# Mutations in a nanobody against a cupin type-2 domain-containing protein

The nanobody covers a surface of loops and adjoining strands on a cupin type-2 domain-containing protein. This surface combines an exposed leucine, aromatic rings, several histidines and scattered charges.

Target sequence: MAERDKPAKRPADDFVVTHADEAGFDGGLREFFDYRDLGMAGVSGGKVQAHVIRAKDGHKATGGWHYHILDFQMVYVLKGWVRFEYDGVGEVVLKPGSCVYQPPGIRHREIEHSADLELIEIVSPAEFETVAIEAP

Starting nanobody: QVQLQESGGGLVQAGGSLRLSCAGSGRFSRMSVVAWFRQAPGKEREFVSSIDWVEQSTVYRDSVKGRFTIARDNAANAVYLQMNSLKPEDTAVYYCAAANYGSGRIYWGQGTQVTVSS

Folding the sequences together gives this model.
């Protein structure tokens, strides 16, 4: 087998489309959120992850302060709403069409969310460390 | 990436206590929630308890509330399930599971047997 003779990888080899009616939500550990994978972690080799995240019925966040060790994070709200608190900023309510960029290391917490919350989260890398802290 | 090892199972008389441990290795520090599940022979795996240290919350199956306590030990990279007032219906293989914050990937341990004799 001649590895040097393999065809160059073409852009179409990493093409992916996912449709909501063909992919289900995974409950993770089913505490607050369900997750629908959008295929980004797979095709990017773990450089990027994107999920649709949906609130479970009846759950409320407890407001634990934390930060993430990552390079990039954004959230875009599709349905419902979520209230966050950011160190140095204060409380922010995101509603449908709202987008937030959370800088690496920004200390924050979720205060509450609506039962029908649905959002897209995009992060890099696909898996990252989250550090719990006391309120700043 | 992440490996989980349960321990602390065994045989105990009804009314007794056991403490299960879930020790994590590898990238366990990237996990933000740990849960215990159990499965009795011929039954589906069922949720027992979880601890989410990002949200600083714990959740318990109704049938174990007041008898079981979940806690973590950051220094040991471990999560414990203290099981008191054990009943024969608590007999099962207990599994530890962990997930990263916002990830759909769940890492599972191999399980530890708990047998409660009447």
């Amino acid at each position: 087998m001649a590895e040097r003779d393999k065809p160059a990888k073409r852009p179409a080899d990493d093409f992916v489309v996912t449709h909501a009616d063909e992919a289900g939500f995974d409950g993770g550990l089913r505490e607050f959120f369900d997750y629908r994978d959008l295929g980004m972690a797979g095709v990017s080799g773990g450089k990027v992850q994107a999920h649709v995240i949906r609130a479970k019925d009846g759950h409320k966040a407890t407001g634990g302060w934390h930060y993430h060790i990552l390079d990039f994070q954004m959230v875009y709200v599709l349905k419902g709403w979520v209230r966050f608190e950011y160190d140095g900023v204060g409380e922010v309510v995101l509603k449908p069409g709202s987008c937030v960029y959370q800088p690496p290391g920004i200390r924050h917490r979720e205060i509450e969310h609506s039962a029908d919350l649905e959002l897209i989260e995009i992060v890099s890398p696909a898996e990252f460390e989250t550090v719990a802290i006391e309120a700043p | 990436q992440v490996q989980l090892q349960e321990s602390g199972g065994g045989l105990v008389q009804a009314g007794g206590s056991l403490r299960l441990s879930c020790a994590g290795s590898g990238r366990f520090s990237r996990m933000s929630v740990v849960a215990w599940f159990r499965q009795a022979p011929g039954k589906e795996r069922e949720f027992v308890s979880s601890i989410d240290w990002v949200e600083q919350s714990t959740v318990y199956r109704d049938s174990v509330k007041g008898r079981f306590t979940i806690a973590r030990d950051n220094a040991a990279n471990a999560v414990y399930l203290q099981m008191n007032s054990l009943k024969p219906e608590d007999t099962a293989v207990y599994y530890c599971a962990a997930a990263n914050y916002g990830s759909g990937r769940i890492y599972w341990g191999q399980g530890t047997q708990v047998t409660v004799s009447s």

All structures and binding effects described here come from computation, not experiment. Numbering is sequential along each chain and follows no antibody scheme. Each design makes one nanobody mutation in the parent sequence, the best found up to that point, and is compared with it.

## Serine 103 to glutamate

Ser103, in CDR3, only grazes target Tyr35, His51 and Glu127. Glutamate leaves the modelled interaction about the same and is not kept. Its backbone hydrogen-bonds to target His51, but it lies against the like-charged target Glu127, so gain and cost may cancel.

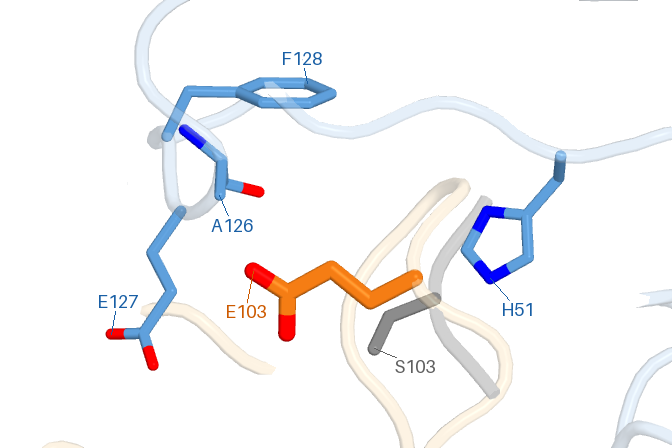
Serine 103 to glutamate near target His51 and Glu127, with the old side chain gray, the new one orange and target residues blue. Only one of the repeated predictions is pictured each time, with dashes for its possible hydrogen bonds; the text follows the consensus of the predictions, so the two can differ.

## Serine 103 to tryptophan

The same lightly engaged serine becomes a large aromatic residue. This is predicted to be harmless but no help, and serine stays. Tryptophan rests on target Glu127 while nanobody Arg30 loses contact with target Phe128, possibly an even trade.

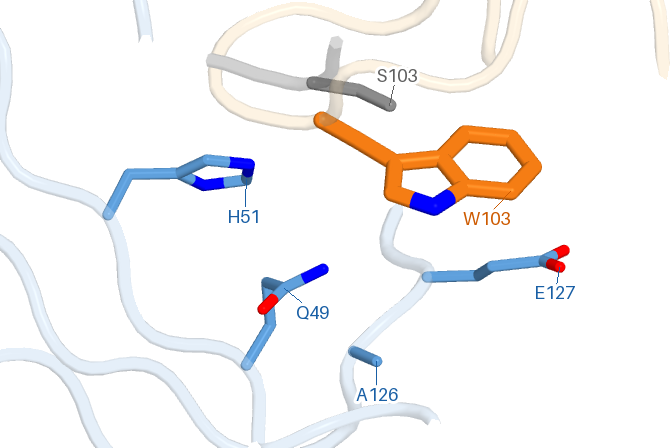
Serine 103 to tryptophan beside target His51 and Glu127.

## Glutamate 55 to phenylalanine

Glu55, in CDR2, sits near the like-charged target Glu110. With phenylalanine, predicted stability hardly moves, so the parent sequence stands. The ring removes the charge pairing and lies against target Arg30, Phe33, Ala61, Gly63 and Glu110. These contacts do not explain the lack of benefit.

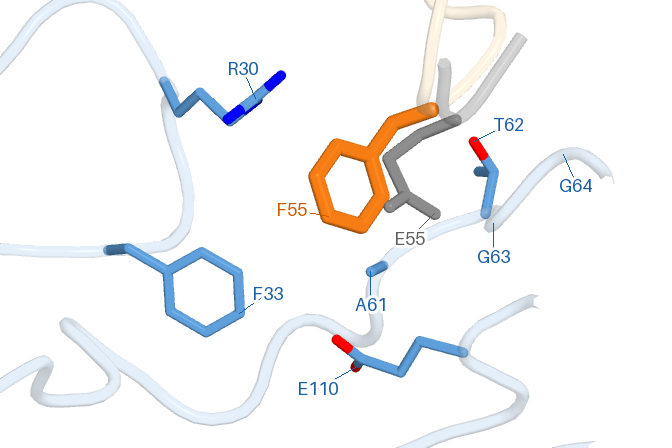
Glutamate 55 to phenylalanine among target Arg30, Phe33 and Glu110.

## Alanine 99 to isoleucine

Ala99, in CDR3, is one of the nonpolar residues surrounding target Leu29. Isoleucine is predicted to destabilize the complex severely and is rejected. No reliable binding arrangement emerges, so the cause is uncertain, but the larger side chain may fill space that the leucine needs.

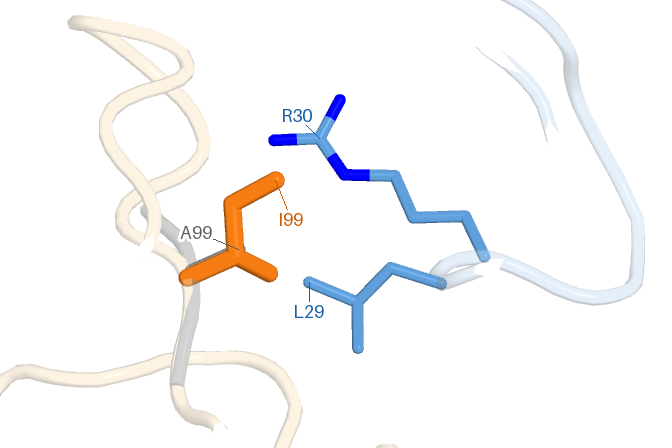
Alanine 99 to isoleucine next to target Leu29 and Arg30.

## Valine 54 to serine

Val54, in CDR2, rests against target His66 and Thr130. The modelled interaction gets much weaker with serine, and valine stays. The variant cannot be placed on the target with confidence; a small polar side chain plausibly fails to replace valine's close nonpolar fit.

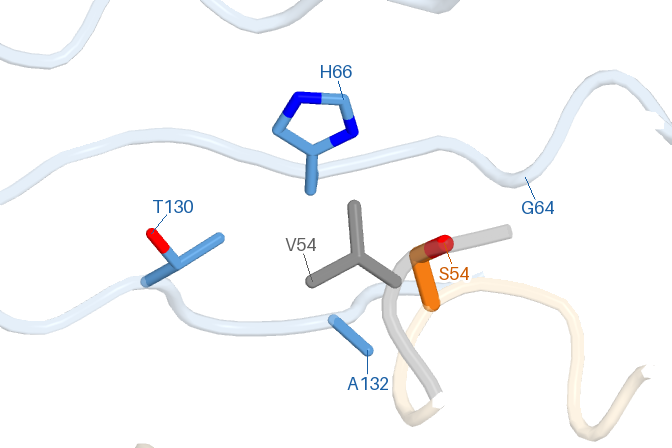
Valine 54 to serine, laid onto the parent's pose, near target His66 and Thr130.

## Valine 33 to isoleucine

Val33, in CDR1, also touches target Leu29. Isoleucine is predicted to stabilize the complex and enters the parent sequence. It keeps the leucine contact and reaches target Arg30, probably because its extra carbon fills spare room. Nanobody Ser32 also gains a hydrogen bond to that arginine, and nanobody Asn100 settles against target Glu127.

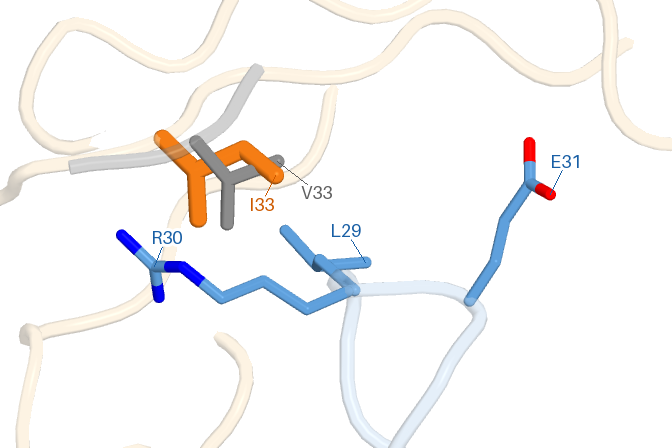
Valine 33 to isoleucine beside target Leu29, Arg30 and Glu31.

## Glycine 104 to aspartate

Gly104, in CDR3, just brushes target His51. Aspartate is predicted to be harmful and is discarded. It hydrogen-bonds to that histidine but brings negative charge near target Asp26 and Asp37, and nanobody Gly102 loses its own bond to the histidine. Repulsion and a disturbed loop probably outweigh the new bond.

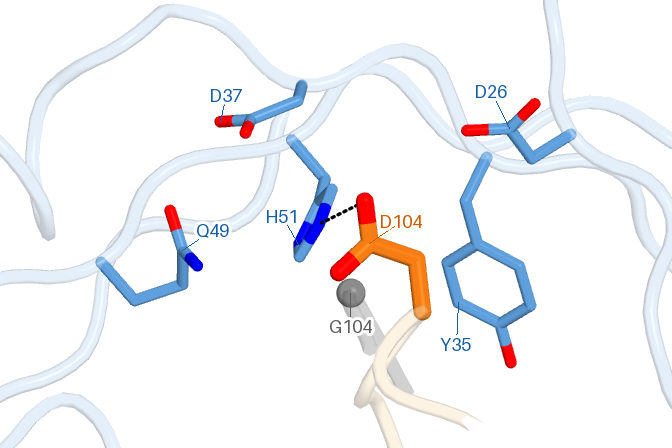
Glycine 104 to aspartate near target Asp26, Asp37 and His51.

## Serine 103 to glycine

In the current parent sequence, Ser103 makes only glancing contact with target Tyr35. With glycine the modelled interaction gets stronger, and the mutation is carried forward. Glycine itself scarcely meets target Tyr35 and His51, but nanobody Tyr101 gains a hydrogen bond to target His66. Added backbone freedom may let CDR3 seat better.

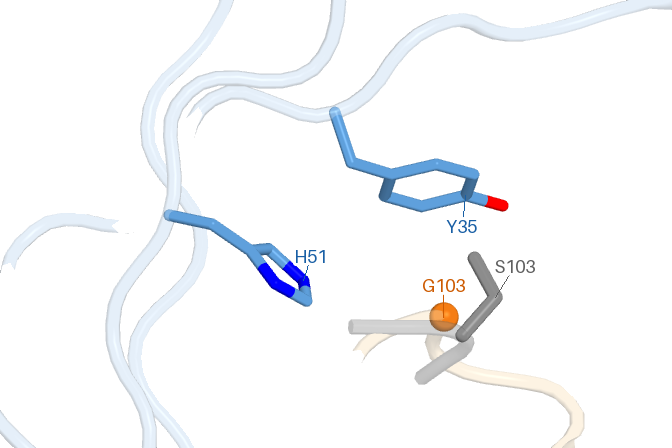
Serine 103 to glycine near target Tyr35 and His51.

## Serine 32 to asparagine

Ser32, in CDR1, now lies in light contact with target Arg30. Asparagine weakens the modelled interaction and is dropped. It makes no lasting contact with the target, and so small a loss does not fully explain the result.

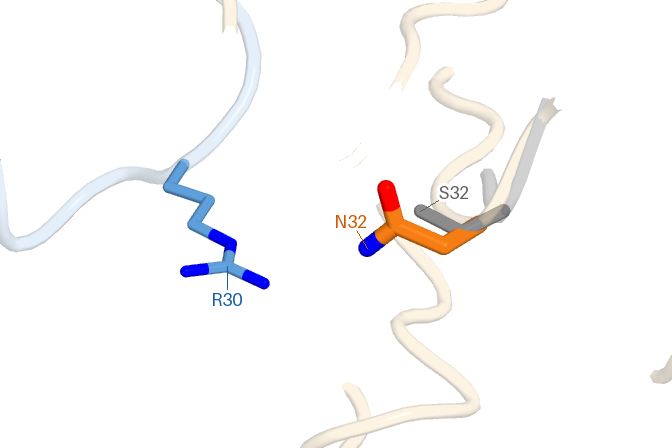
Serine 32 to asparagine near target Arg30.

## Glycine 102 to alanine

Gly102, in CDR3, hydrogen-bonds through its backbone to target His51. Alanine is predicted to be neutral and is not adopted. The bond survives and the methyl group meets target Phe128, suggesting room for a side chain but little reward.

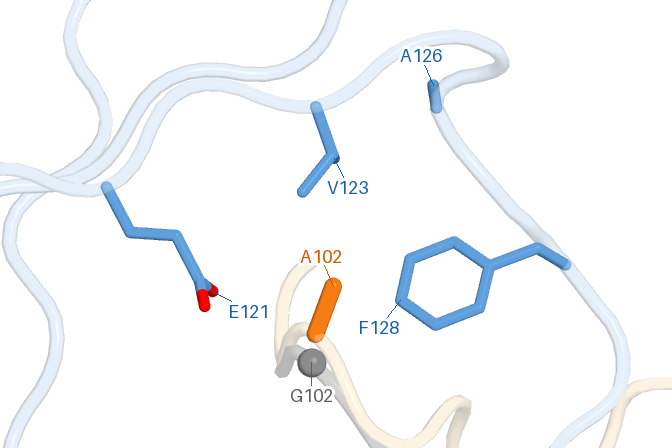
Glycine 102 to alanine near target Glu121 and Phe128.

## Arginine 30 to isoleucine

Nanobody Arg30, in CDR1, lies against target Glu127 and Phe128 and hydrogen-bonds to the glutamate's backbone. Isoleucine is predicted to be helpful and joins the parent sequence. It gives up the hydrogen bond but spans target Glu127, Phe128 and Glu129. Despite the acidic neighbours, a compact nonpolar side chain seems to suit this stretch better than a flexible positive one.

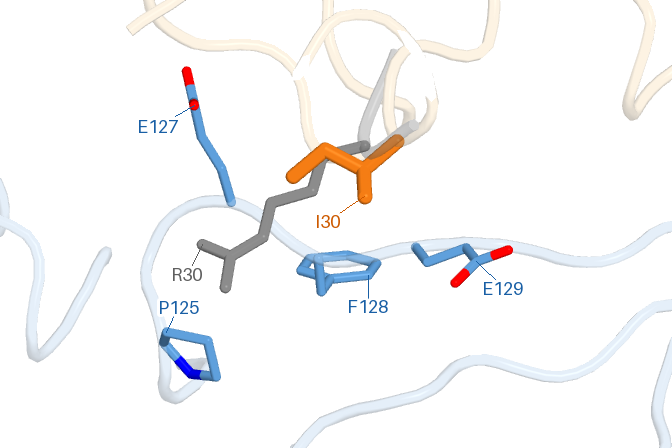
Arginine 30 to isoleucine along target Glu127, Phe128 and Glu129.

## Glycine 103 to isoleucine

Gly103 sits at the edge of contact with target Tyr35 and His51. Isoleucine is predicted to destabilize the complex, so glycine remains. The side chain presses on target His51 and Glu127, but probably costs the loop flexibility. None of the side chains tried here turns added contact into a predicted gain.

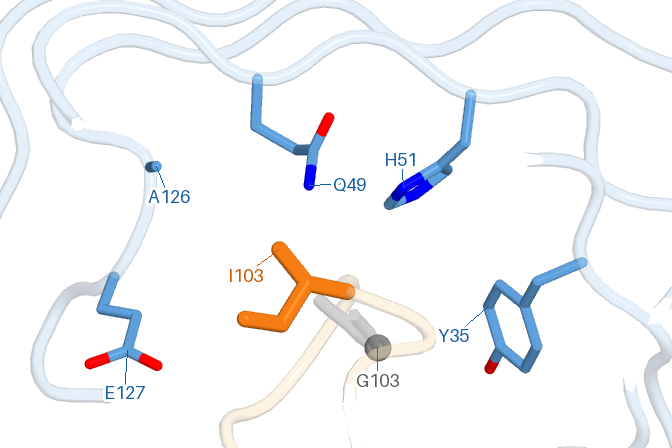
Glycine 103 to isoleucine beside target His51 and Glu127.

## Isoleucine 106 to valine

Ile106, in CDR3, covers target Gly28 and Leu29. Shortening it makes no appreciable difference to the modelled interaction, and the parent sequence is unchanged. Valine touches the same residues, so the extra carbon appears dispensable.

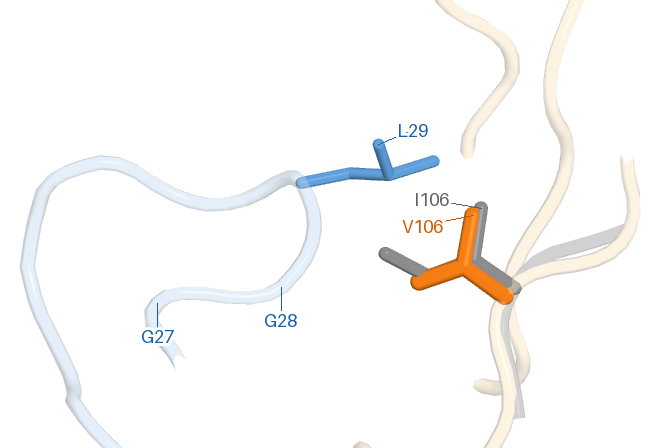
Isoleucine 106 to valine against target Gly28 and Leu29.

## Tyrosine 101 to glycine

Tyr101, in CDR3, contacts target Arg30, His66, His68, Phe128 and Thr130, and hydrogen-bonds to target His66. Without its side chain the modelled interaction gets weaker, so tyrosine is retained. Glycine only skims target Arg30, and nanobody Gly102 loses its bond to target His51. The ring likely both fills this site and steadies the loop.

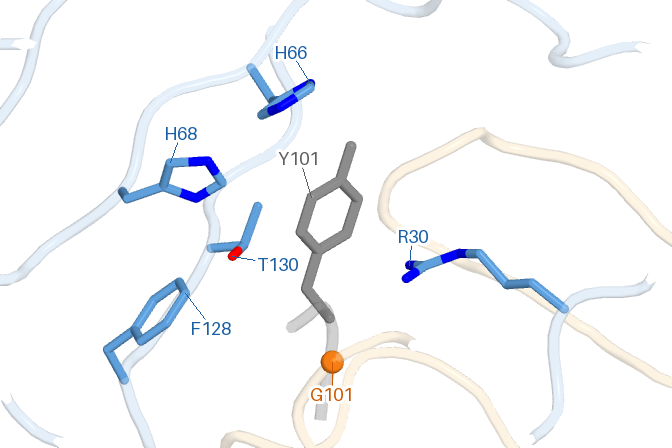
Tyrosine 101 to glycine among target Arg30, His66, His68, Phe128 and Thr130.

## Valine 54 to leucine

Val54 still lies on target His66 and Thr130. Leucine is predicted to be harmful and is set aside. It touches target Thr130 and Ala132 but no longer the histidine, suggesting that shape matters here as well as nonpolar character.

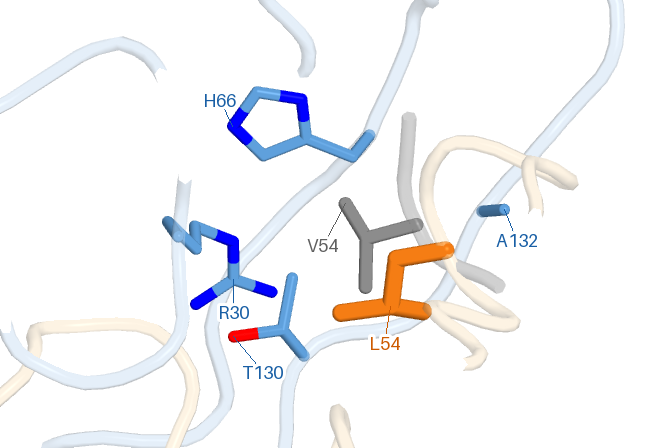
Valine 54 to leucine near target His66, Thr130 and Ala132.

## Glycine 102 to methionine

Gly102 holds target His51 through its backbone hydrogen bond. Methionine leaves predicted stability essentially level and is not taken up. Its flexible chain reaches target Gln49, His51, Glu121, Val123 and Phe128, perhaps just compensating for the hydrogen bond, which no longer appears.

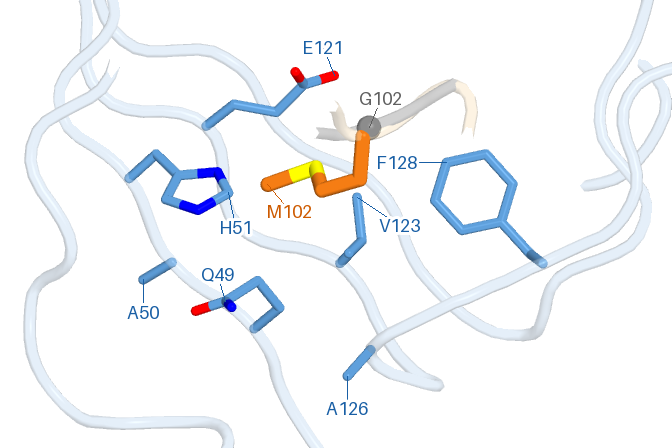
Glycine 102 to methionine among target Gln49, His51, Glu121, Val123 and Phe128.

## Valine 54 to histidine

An imidazole ring replaces the valine that contacts target His66 and Thr130. The predicted result is strong destabilization, and valine again stays. Histidine touches only target Ala132, while nanobody Tyr101 loses its bond to target His66 and its contact with target His68. A poor fit in CDR2 apparently unsettles CDR3 too.

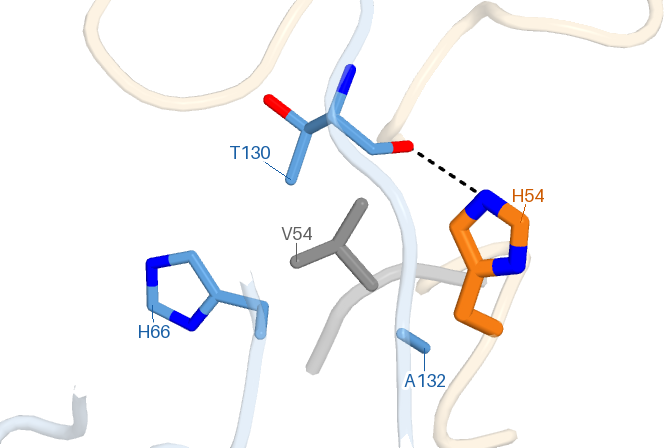
Valine 54 to histidine near target His66, Thr130 and Ala132.

## Glycine 102 to valine

Gly102, the backbone partner of target His51, receives a branched side chain. The modelled interaction gets far weaker, and the mutation is rejected. Valine touches target Phe128 and its backbone bonds to target Tyr35 instead, while nanobody Asn100 loses its hold on target Glu127 and Phe128. Since alanine and methionine are tolerated, branching next to the backbone is the likelier problem than size.

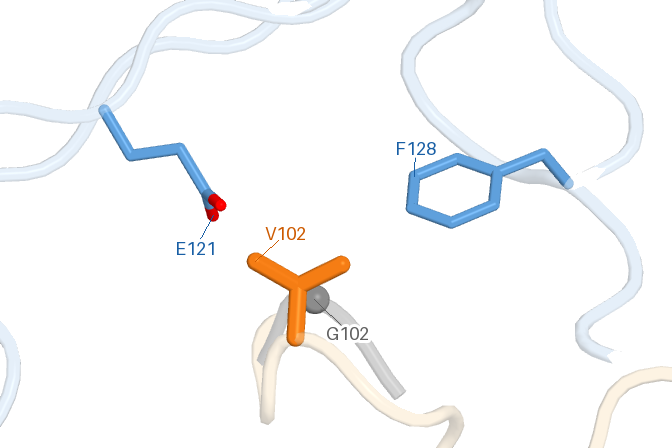
Glycine 102 to valine near target Glu121 and Phe128.

## The resulting nanobody

The best design carries valine 33 to isoleucine, serine 103 to glycine and arginine 30 to isoleucine. Its modelled interaction is much stronger than that of the starting nanobody, and its interface is predicted with confidence.

Final nanobody: QVQLQESGGGLVQAGGSLRLSCAGSGRFSIMSIVAWFRQAPGKEREFVSSIDWVEQSTVYRDSVKGRFTIARDNAANAVYLQMNSLKPEDTAVYYCAAANYGGGRIYWGQGTQVTVSS

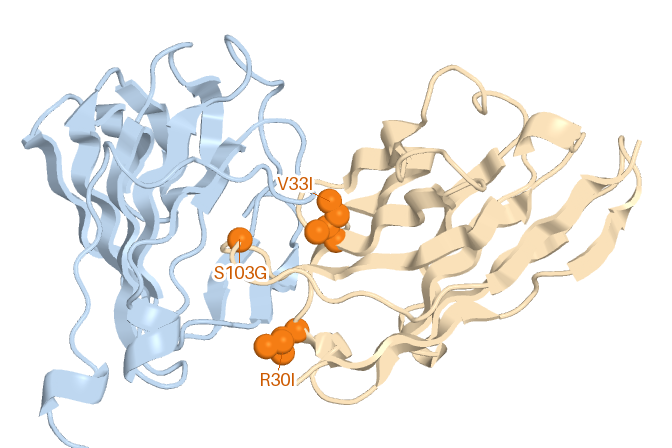
The final complex, with the target pale blue, the nanobody pale orange and side chains that differ from the start as orange spheres.

## What the predictions favor on this target

The predictions favor a fitted nonpolar cradle for target Leu29, formed by nanobody Ile33, Ala35, Phe37, Ala97, Ala99 and Ile106. Position 33 benefits from isoleucine, position 106 also accepts valine, and position 99 appears to need a small side chain.

Along target Glu127 to Glu129, they favor isoleucine over arginine at nanobody position 30, with nanobody Asn100 and Tyr107 supplying hydrogen bonds. Around target His66 and Thr130, they favor nanobody Tyr101 and Val54, the latter ahead of serine, leucine and histidine. Nanobody Asp52 and Glu55 form salt bridges with target Arg30 in the final model, though no mutation shows these to be essential.

Near target His51, the models prefer a flexible CDR3, with glycine at nanobody position 103 and glycine or an unbranched residue at 102. They argue against valine at 102, isoleucine at 103, asparagine at 32, and an acidic residue at 104, which faces target aspartates. Throughout, added contacts alone are a poor guide to a predicted gain.